Redesigning a minibinder against a leucine rich repeat variant

The target is a leucine rich repeat variant from Bifidobacterium longum.

Target sequence: MDDWHDRVLALLDGSGDARRAAFDPNPVVRAHAAGMPLPDRVVERLADDPAACVRARVAARPGLDAALMSTLAHDRDARVRRVLATRTDLDAETLRVLGTDLDARVLEAAGFPERARLIRMLPVEPDGPDARRGFGWRR

Starting binder: NEVEKAKKEFLEIIEEFNKKHPNLAEIIDNGEGNPEAAQKYLSPEEIDILDDFYDMVEQGSEHIRREIARQAAAQ

Backbone model:
């Protein structure tokens, strides 16, 4: 195990530097930095971080601006969208986007439990028994 | 005292997770270092392992942070 946990502990007890940690090679360290006070430009960079855990932490930030909300609502990773969906300050357009998500957990977090239930009930494999080779039905 | 206990628990939980998933460092490297690779190289199981790991780390971090705040308030 590398010493990333020592760098996390330093951030937690105030001896670490959040701006330096935002560029740490380890994504856990960057995710911890993403929850700390940082310049807007650094936050924008972390919103585009390759690690989903980092982008998810940005999605949880207090005072997240509308442009970042829109960007994160279209994130490729459902965990990021799910975290964003738990917010109580989503604007109507962002909420609309999350309400059309195909991921049931995102829908639940966004306040659409009936849509989530419907998604879970749909077959996610080949459509219907007559859509593909010989396995074309249920029951 | 409670802060040090929380830090020790944090490190122990991480160590136990590493023993359970000896390929964790590789999973993290694949998810971290190449944006295109994160979703392509990780199986659904590996993504779940990574999510569980990050959730565990966040919970441990919050526990430590609370104990630090309690100790500071008690001085």
């Amino acid at each position: 195990m590398d010493d990333w946990h020592d760098r996390v502990l330093a951030l937690l007890d105030g001896s670490g530097d959040a701006r330096r940690a935002a560029f740490d090679p380890n994504p856990v360290v960057r995710a911890h930095a993403a929850g700390m006070p940082l310049p807007d430009r650094v936050v924008e960079r972390l919103a585009d971080d390759p690690a989903a855990c980092v982008r998810a932490r940005v999605a949880a930030r207090p005072g997240l601006d509308a442009a970042l909300m829109s960007t994160l609502a279209h994130d490729r990773d459902a965990r990021v969208r799910r975290v964003l969906a738990t917010r109580t300050d989503l604007d109507a357009e962002t909420l609309r986007v999350l309400g059309t998500d195909l991921d049931a957990r995102v829908l639940e977090a966004a306040g659409f439990p009936e849509r989530a239930r419907l998604i879970r009930m749909l077959p996610v494999e080949p459509d219907g028994p007559d859509a593909r080779r010989g396995f074309g039905w249920r029951r | 005292n409670e802060v040090e206990k929380a830090k020790k628990e944090f490190l122990e939980i991480i160590e136990e997770f590493n023993k359970k998933h000896p390929n964790l460092a590789e999973i993290i490297d694949n998810g971290e270092g190449n944006p295109e690779a994160a979703q392509k190289y990780l199986s659904p199981e590996e993504i779940d392992i990574l999510d569980d790991f990050y959730d565990m780390v966040e919970q441990g971090s919050e526990h430590i942070r609370r104990e630090i705040a309690r100790q500071a308030a008690a001085q």

All structures and binding changes described here are computed predictions, not laboratory measurements.

Design 1. Lys7Ala: a far worse binder, by prediction. In the starting binder, Lys7 of the first helix lies against target Leu9 and forms a salt bridge with target Asp13. Alanine offers neither the reach nor the charge, which probably explains why no reliable complex emerges. The starting binder remains the current lead.

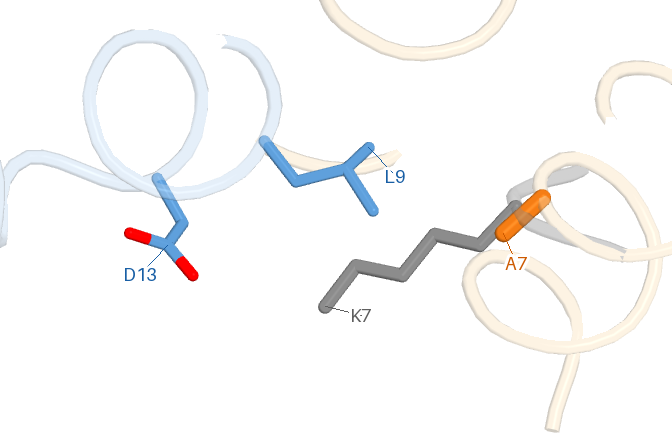
Lys7Ala overlaid on the earlier pose near target Leu9 and Asp13, with the old side chain gray, the new one orange and target residues blue. Only one of the repeated predictions is pictured each time, with dashes for its possible hydrogen bonds; the discussion ignores those that don't recur across predictions.

Design 2. Introducing Lys7Leu + Asp55Gly sharply decreases predicted affinity. Leucine keeps a nonpolar surface but cannot pair with target Asp13, while glycine gives up the fourth helix's salt bridge from Asp55 to target Arg79 and may loosen that helix. The binder's placement becomes uncertain, so the two effects cannot be separated.

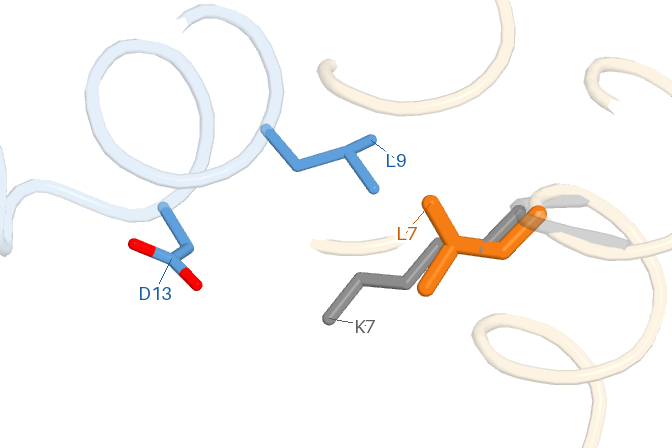
Lys7Leu overlaid on the earlier pose, beside target Leu9 and Asp13.

Design 3. Carrying Ile28Val, the binder is predicted to bind better than the current lead. Ile28, in the second helix, rested on target Pro27. The pose now shifts, and the smaller valine meets target Trp4 while its backbone hydrogen bonds to target Asn26. Binder Asp29 gains a hydrogen bond to target Trp4, and binder Ile14 reaches target His5. Closer seating here seems to outweigh lost contacts with target Pro50 and Cys53. This becomes the current lead.

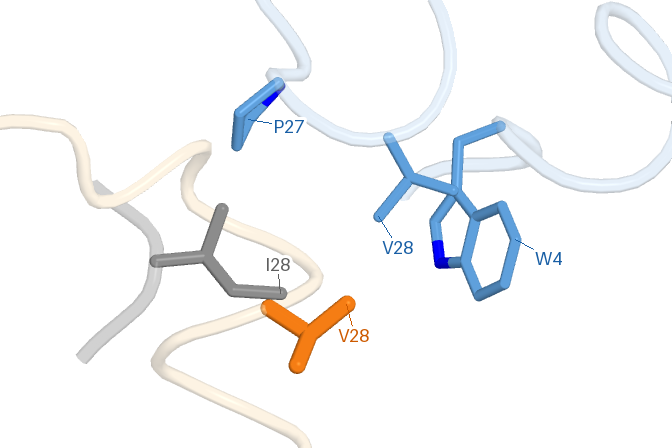
Ile28Val with target Trp4, Pro27 and Val28.

Design 4. As a result of Phe10Gly + Gly31Ile + Asp52Gln, predicted affinity falls steeply. Binder Phe10 covered target Val8 and Leu9, and glycine strips away that hydrophobic cover. Isoleucine adds bulk where the binder's loop skimmed target Pro25, Asn26 and Pro27, whereas binder Asp52 had no consistent partner. Losing the ring is a plausible cause, but there is no dependable pose to inspect.

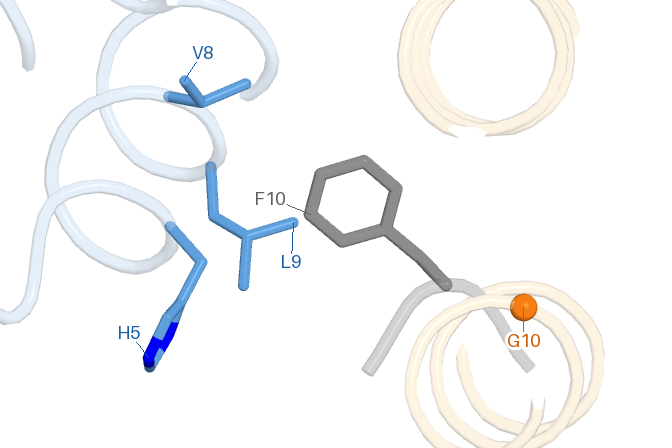
Phe10Gly overlaid on the earlier pose, facing target His5, Val8 and Leu9.

Design 5. Gly31Gln + Asp51Leu: a much weaker binder in the prediction. The new glutamine settles on target Pro27, and the neighboring stretch of binder picks up contacts with target Arg30 and Ala51. In the fourth helix, however, Leu51 only grazes target Arg79, where aspartate made a salt bridge. The additions apparently cannot offset losing that charge pair, the loop's flexible glycine, or both.

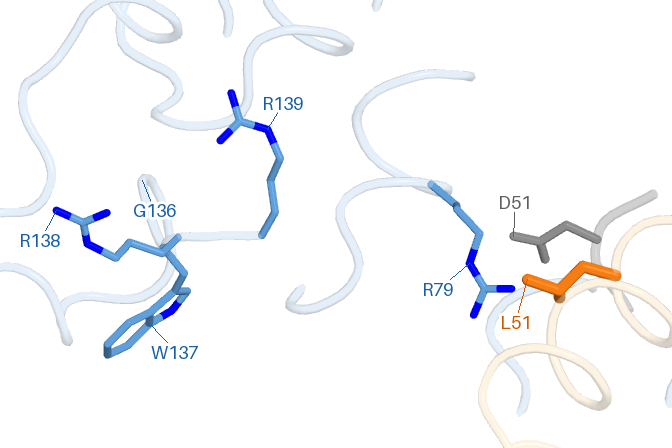
Asp51Leu near target Arg79 and residues Gly136 to Arg139.

Design 6. Introducing Phe10Trp + Asn34Asp + Glu58Met increases the binder's predicted affinity. The larger ring of Trp10 keeps target Val8 and Leu9 and extends over Trp4 and His5, although binder Ile14 lets go of that histidine. Met58 lies against target Ala31, His32 and Arg57, where glutamate made no lasting contact. Loop position 34 has no steady partner before or after. Broader packing is the likely benefit, though no single replacement can be credited. All three enter the current lead.

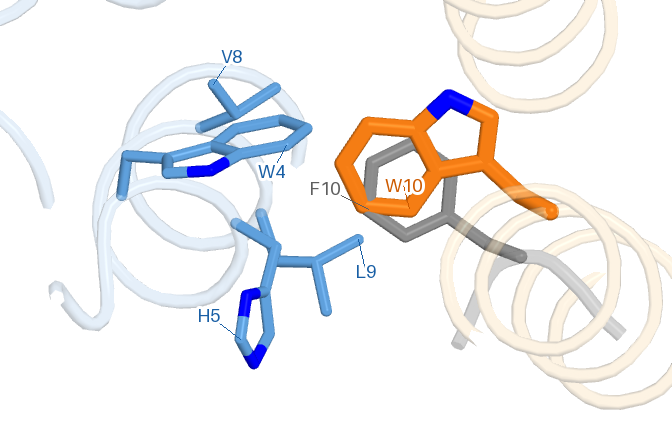
Phe10Trp against target Trp4, His5, Val8 and Leu9.

Design 7. With Glu36Phe + Asp51Leu, the binder is predicted to bind less well than the current lead. Glu36, in the third helix, formed a salt bridge with target Arg76, and Asp51 formed one with target Arg79. In the shifted pose, leucine rests on that Arg79 and phenylalanine only brushes it. Nonpolar groups seem poor substitutes for acids opposite these arginines.

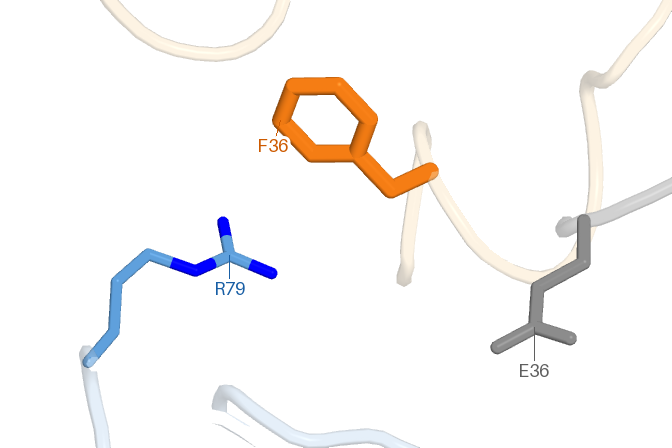
Glu36Phe near target Arg79, with the old binder overlaid on the new pose.

Design 8. With Leu11Trp, predicted affinity roughly holds. Leu11, in the first helix, touched target His5 and Leu9, and tryptophan keeps only His5. The pose adjusts, bringing binder Ile14 to target His5 and binder Ile68 to target Asp13. Gains and losses appear to cancel, and the current lead keeps leucine.

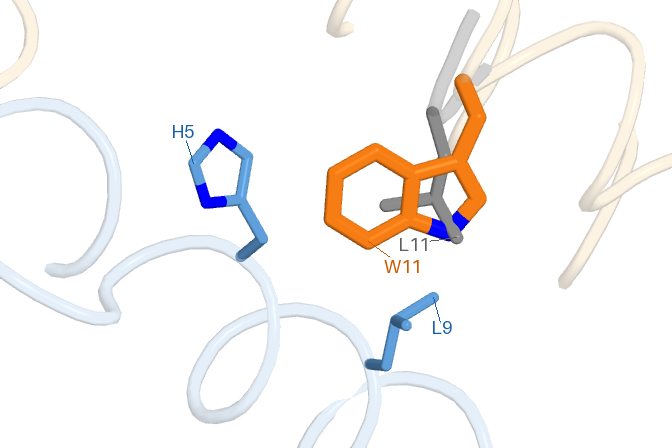
Leu11Trp beside target His5 and Leu9.

Design 9. Asn18Arg + Ser61Asn + Ile68Gln: a far poorer predicted binder. Arg18 adds a hydrogen bond to target His5, and Gln68 trades packing on target Leu12 for a hydrogen bond to its backbone. But Asn61 loses the serine's hydrogen bond and snug contact with target His32, from which binder Met58 also withdraws. The new polar contacts probably repay little of what the fourth helix gives up.

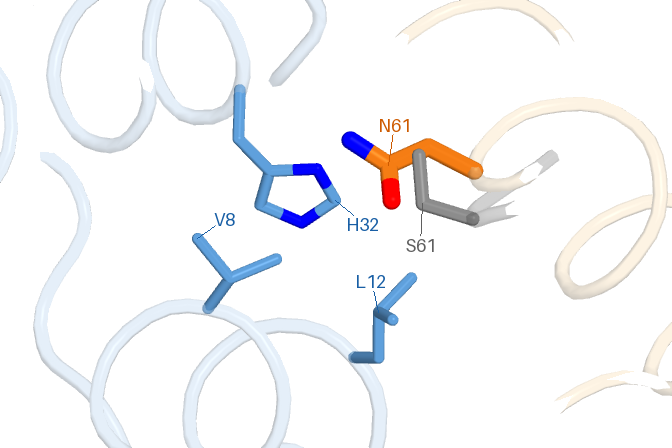
Ser61Asn among target Val8, Leu12 and His32.

Design 10. Introducing Tyr54His + Ala72Arg raises predicted affinity. Both sit in the fourth helix. Tyr54 lay on target Val28, whereas the smaller histidine lies on target Cys53. Arg72 reaches the backbone of target Asp13 with a hydrogen bond that alanine could not make. Meanwhile binder Asp34, carried along since design 6, now contacts target Ala51 and hydrogen bonds to the backbone of Ala52 and Cys53, as binder Pro35 leaves that Ala51. This anchoring of the loop may matter as much as either new side chain. Both replacements join the current lead.

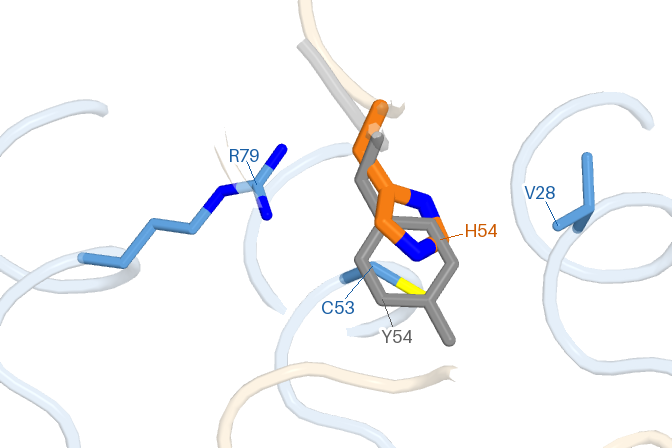
Tyr54His with target Val28, Cys53 and Arg79.

Design 11. Carrying Asp29Glu + Asp34Asn + Glu36Asp, the binder is predicted to be weaker than the current lead. The longer Glu29 loses the hydrogen bond to target Trp4, and neutral Asn34 loses those to the backbone of target Ala52 and Cys53. The shorter Asp36 still pairs with target Arg55 and Arg76 but no longer reaches the Ala52 backbone. Binder Lys7 also loses its salt bridge. Even conservative replacements seem able to upset hydrogen bonds that depend on exact length and charge.

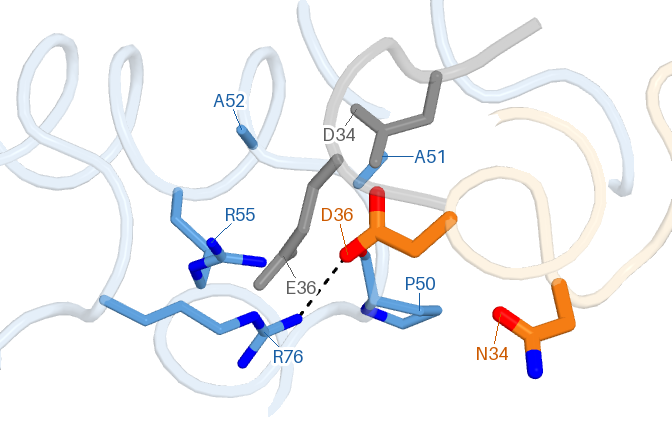
Glu36Asp and Asp34Asn near target Pro50, Ala51, Ala52, Arg55 and Arg76, with the old binder overlaid on the new pose.

Design 12. As a result of Glu36Arg + Ser61His, predicted affinity drops sharply. Arg36 puts a positive charge beside target Arg76, where glutamate bridged both Arg55 and Arg76. His61 contacts target Leu12 and His32 but lacks the serine's hydrogen bond, and binder Asp34 releases target Cys53. Repulsion likely contributes, and a new salt bridge from binder Glu62 to target Arg57 does not compensate.

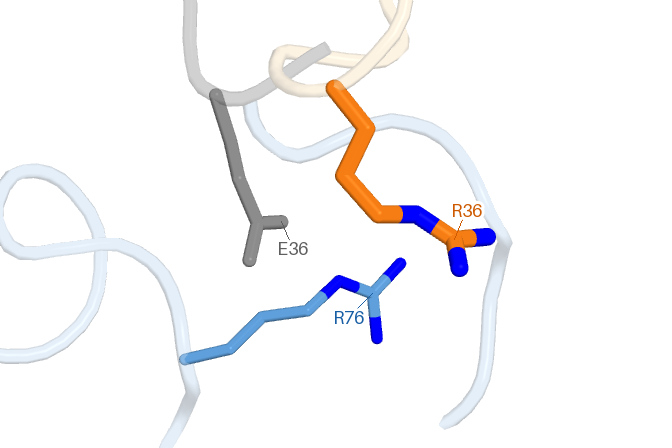
Glu36Arg beside target Arg76, with the old binder overlaid on the new pose.

Design 13. Asp51Glu: essentially no change in predicted binding. The longer acid keeps the salt bridge to target Arg79, though it no longer packs against it. Together with the two Asp51Leu designs, this suggests that charge matters more than length here. The current lead retains aspartate.

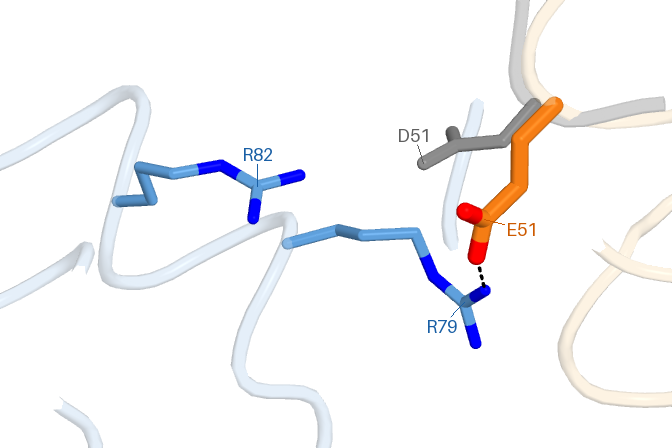
Asp51Glu near target Arg79 and Arg82.

Design 14. Introducing Ile64Arg + Ile68Tyr greatly lowers predicted affinity. These isoleucines, a turn apart on the fourth helix, both rested on target Leu12. A charged side chain and a bulky ring probably fit that small hydrophobic contact badly, but the complex is too uncertain to show how.

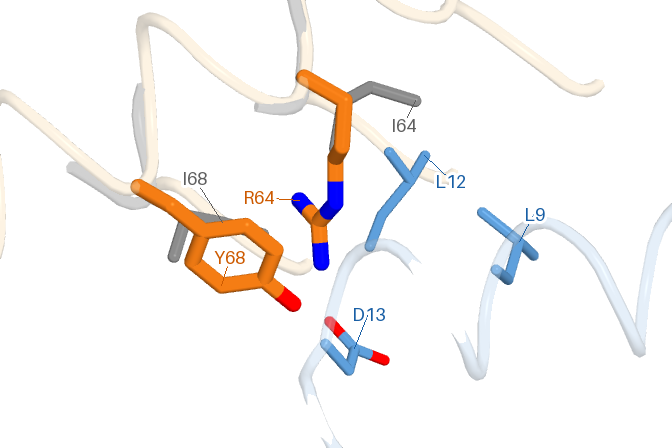
Ile64Arg and Ile68Tyr overlaid on the earlier pose, by target Leu9, Leu12 and Asp13.

Design 15. With Phe53Leu + His54Glu, predicted binding falls below that of the current lead. Binder Phe53 lay against target Trp4, which leucine fails to engage. Glu54 stays on target Cys53 and adds a salt bridge to target Arg79, yet the pose moves and binder Asp34 loses its backbone hydrogen bonds to the target. The extra charge pair appears to be worth less than those losses.

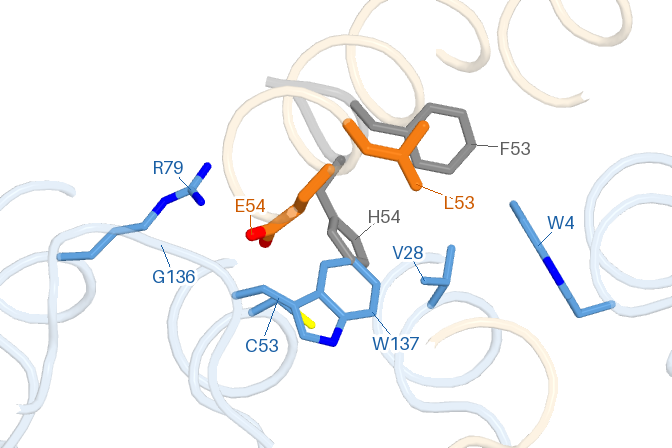
His54Glu and Phe53Leu with target Trp4, Val28, Cys53 and Arg79.

Design 16. With Phe53Lys, predicted affinity decreases steeply. Lysine makes no stable contact with the target, and as the pose shifts, binder Val28 also leaves target Trp4, binder Leu11 leaves target Leu9, and binder Asp34 loses its bond to target Ala52. Since leucine also missed the tryptophan, an aromatic ring here probably helps seat the whole binder.

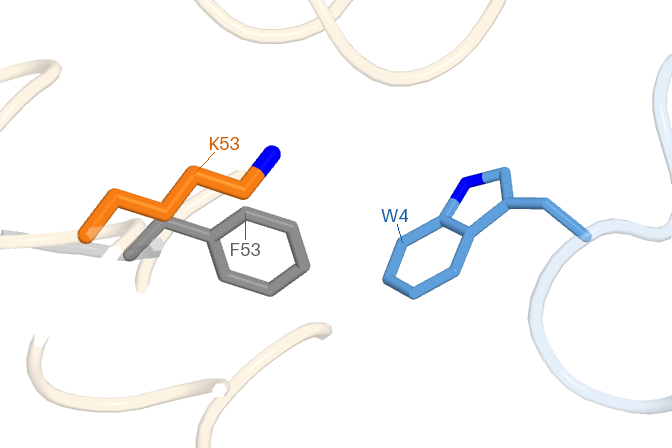
Phe53Lys beside target Trp4.

Design 17. Val28Phe + Glu32Lys: a weaker binder, as modelled. Phenylalanine keeps target Trp4 and adds the target's own Val28, but the backbone hydrogen bond to target Asn26 disappears, as do those made by binder Asp34. Loop position 32 has no steady partner with either charge. As isoleucine also fared worse than valine at position 28, extra bulk may hold this region off the target.

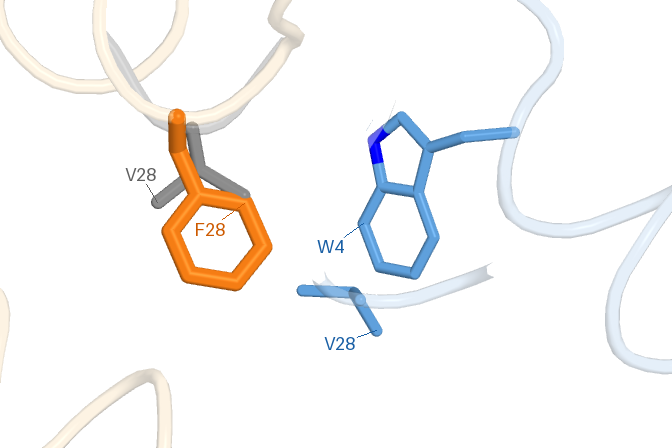
Binder replacement Val28Phe against target Trp4 and Val28.

Design 18. Introducing Ile14Val + Asp29Ala + Ser61Met strongly decreases predicted affinity. Val14 still touches target Trp4, but Ala29 cannot hydrogen bond to it. Met61 lies on target Val8 and His32 without the serine's hydrogen bond. Binder Asp34 and Glu36 also lose bonds to the target backbone. Every larger residue tried at position 61 accompanies a large predicted loss, though always alongside other replacements.

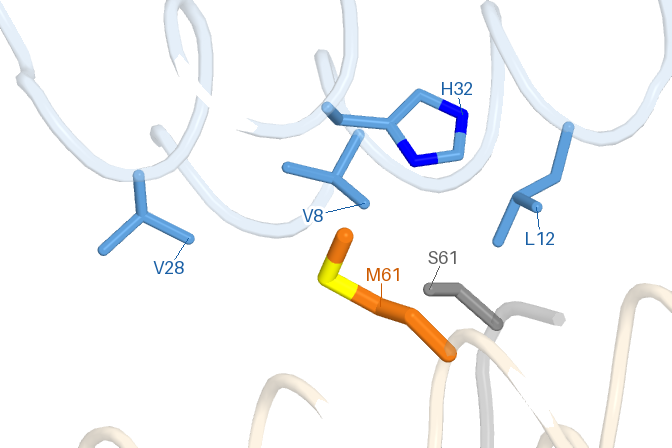
Ser61Met among target Val8, Leu12, Val28 and His32.

The best binder overall is design 10, which carries Phe10Trp + Ile28Val + Asn34Asp + Tyr54His + Glu58Met + Ala72Arg. It has a confidently modelled interface and is predicted to bind far better than the starting binder.

Final binder: NEVEKAKKEWLEIIEEFNKKHPNLAEIVDNGEGDPEAAQKYLSPEEIDILDDFHDMVMQGSEHIRREIARQRAAQ

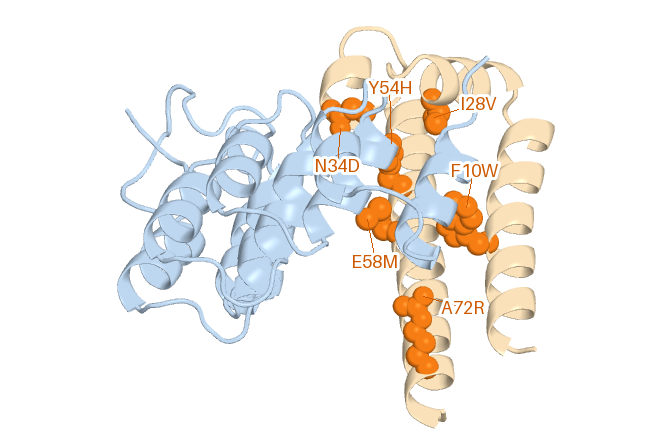
The final complex, with the target pale blue, the binder pale orange and side chains that differ from the start as orange spheres.

The predictions favor a binder that covers the target's hydrophobic first helix. That means aromatic rings at binder positions 10 and 53 against target Trp4, a compact valine at 28, and aliphatic side chains at 11, 14, 64 and 68, the last two on target Leu12. Binder Lys7 secures the edge of this patch at target Asp13, whose backbone also receives a hydrogen bond from binder Arg72.

Across from target Arg55, Arg76 and Arg79, the predictions favor acids at binder positions 36, 51 and 55, with either length tolerated at 51. They also favor short, well-placed hydrogen bonding groups: Asp29 for target Trp4, Asp34 for the backbone of target Ala52 and Cys53, and Ser61 for target His32. Binder His54 and Met58 supply further packing, although their benefit, like that of several other residues here, is seen only in combination.

The changes to avoid, on these predictions, are removing the charge at binder position 7, putting nonpolar or positive side chains opposite the target's arginines, replacing the hydrophobic anchors with charged residues or glycine, and adding bulk at binder positions 28, 31 or 61. A new contact seldom helps when it costs an established one.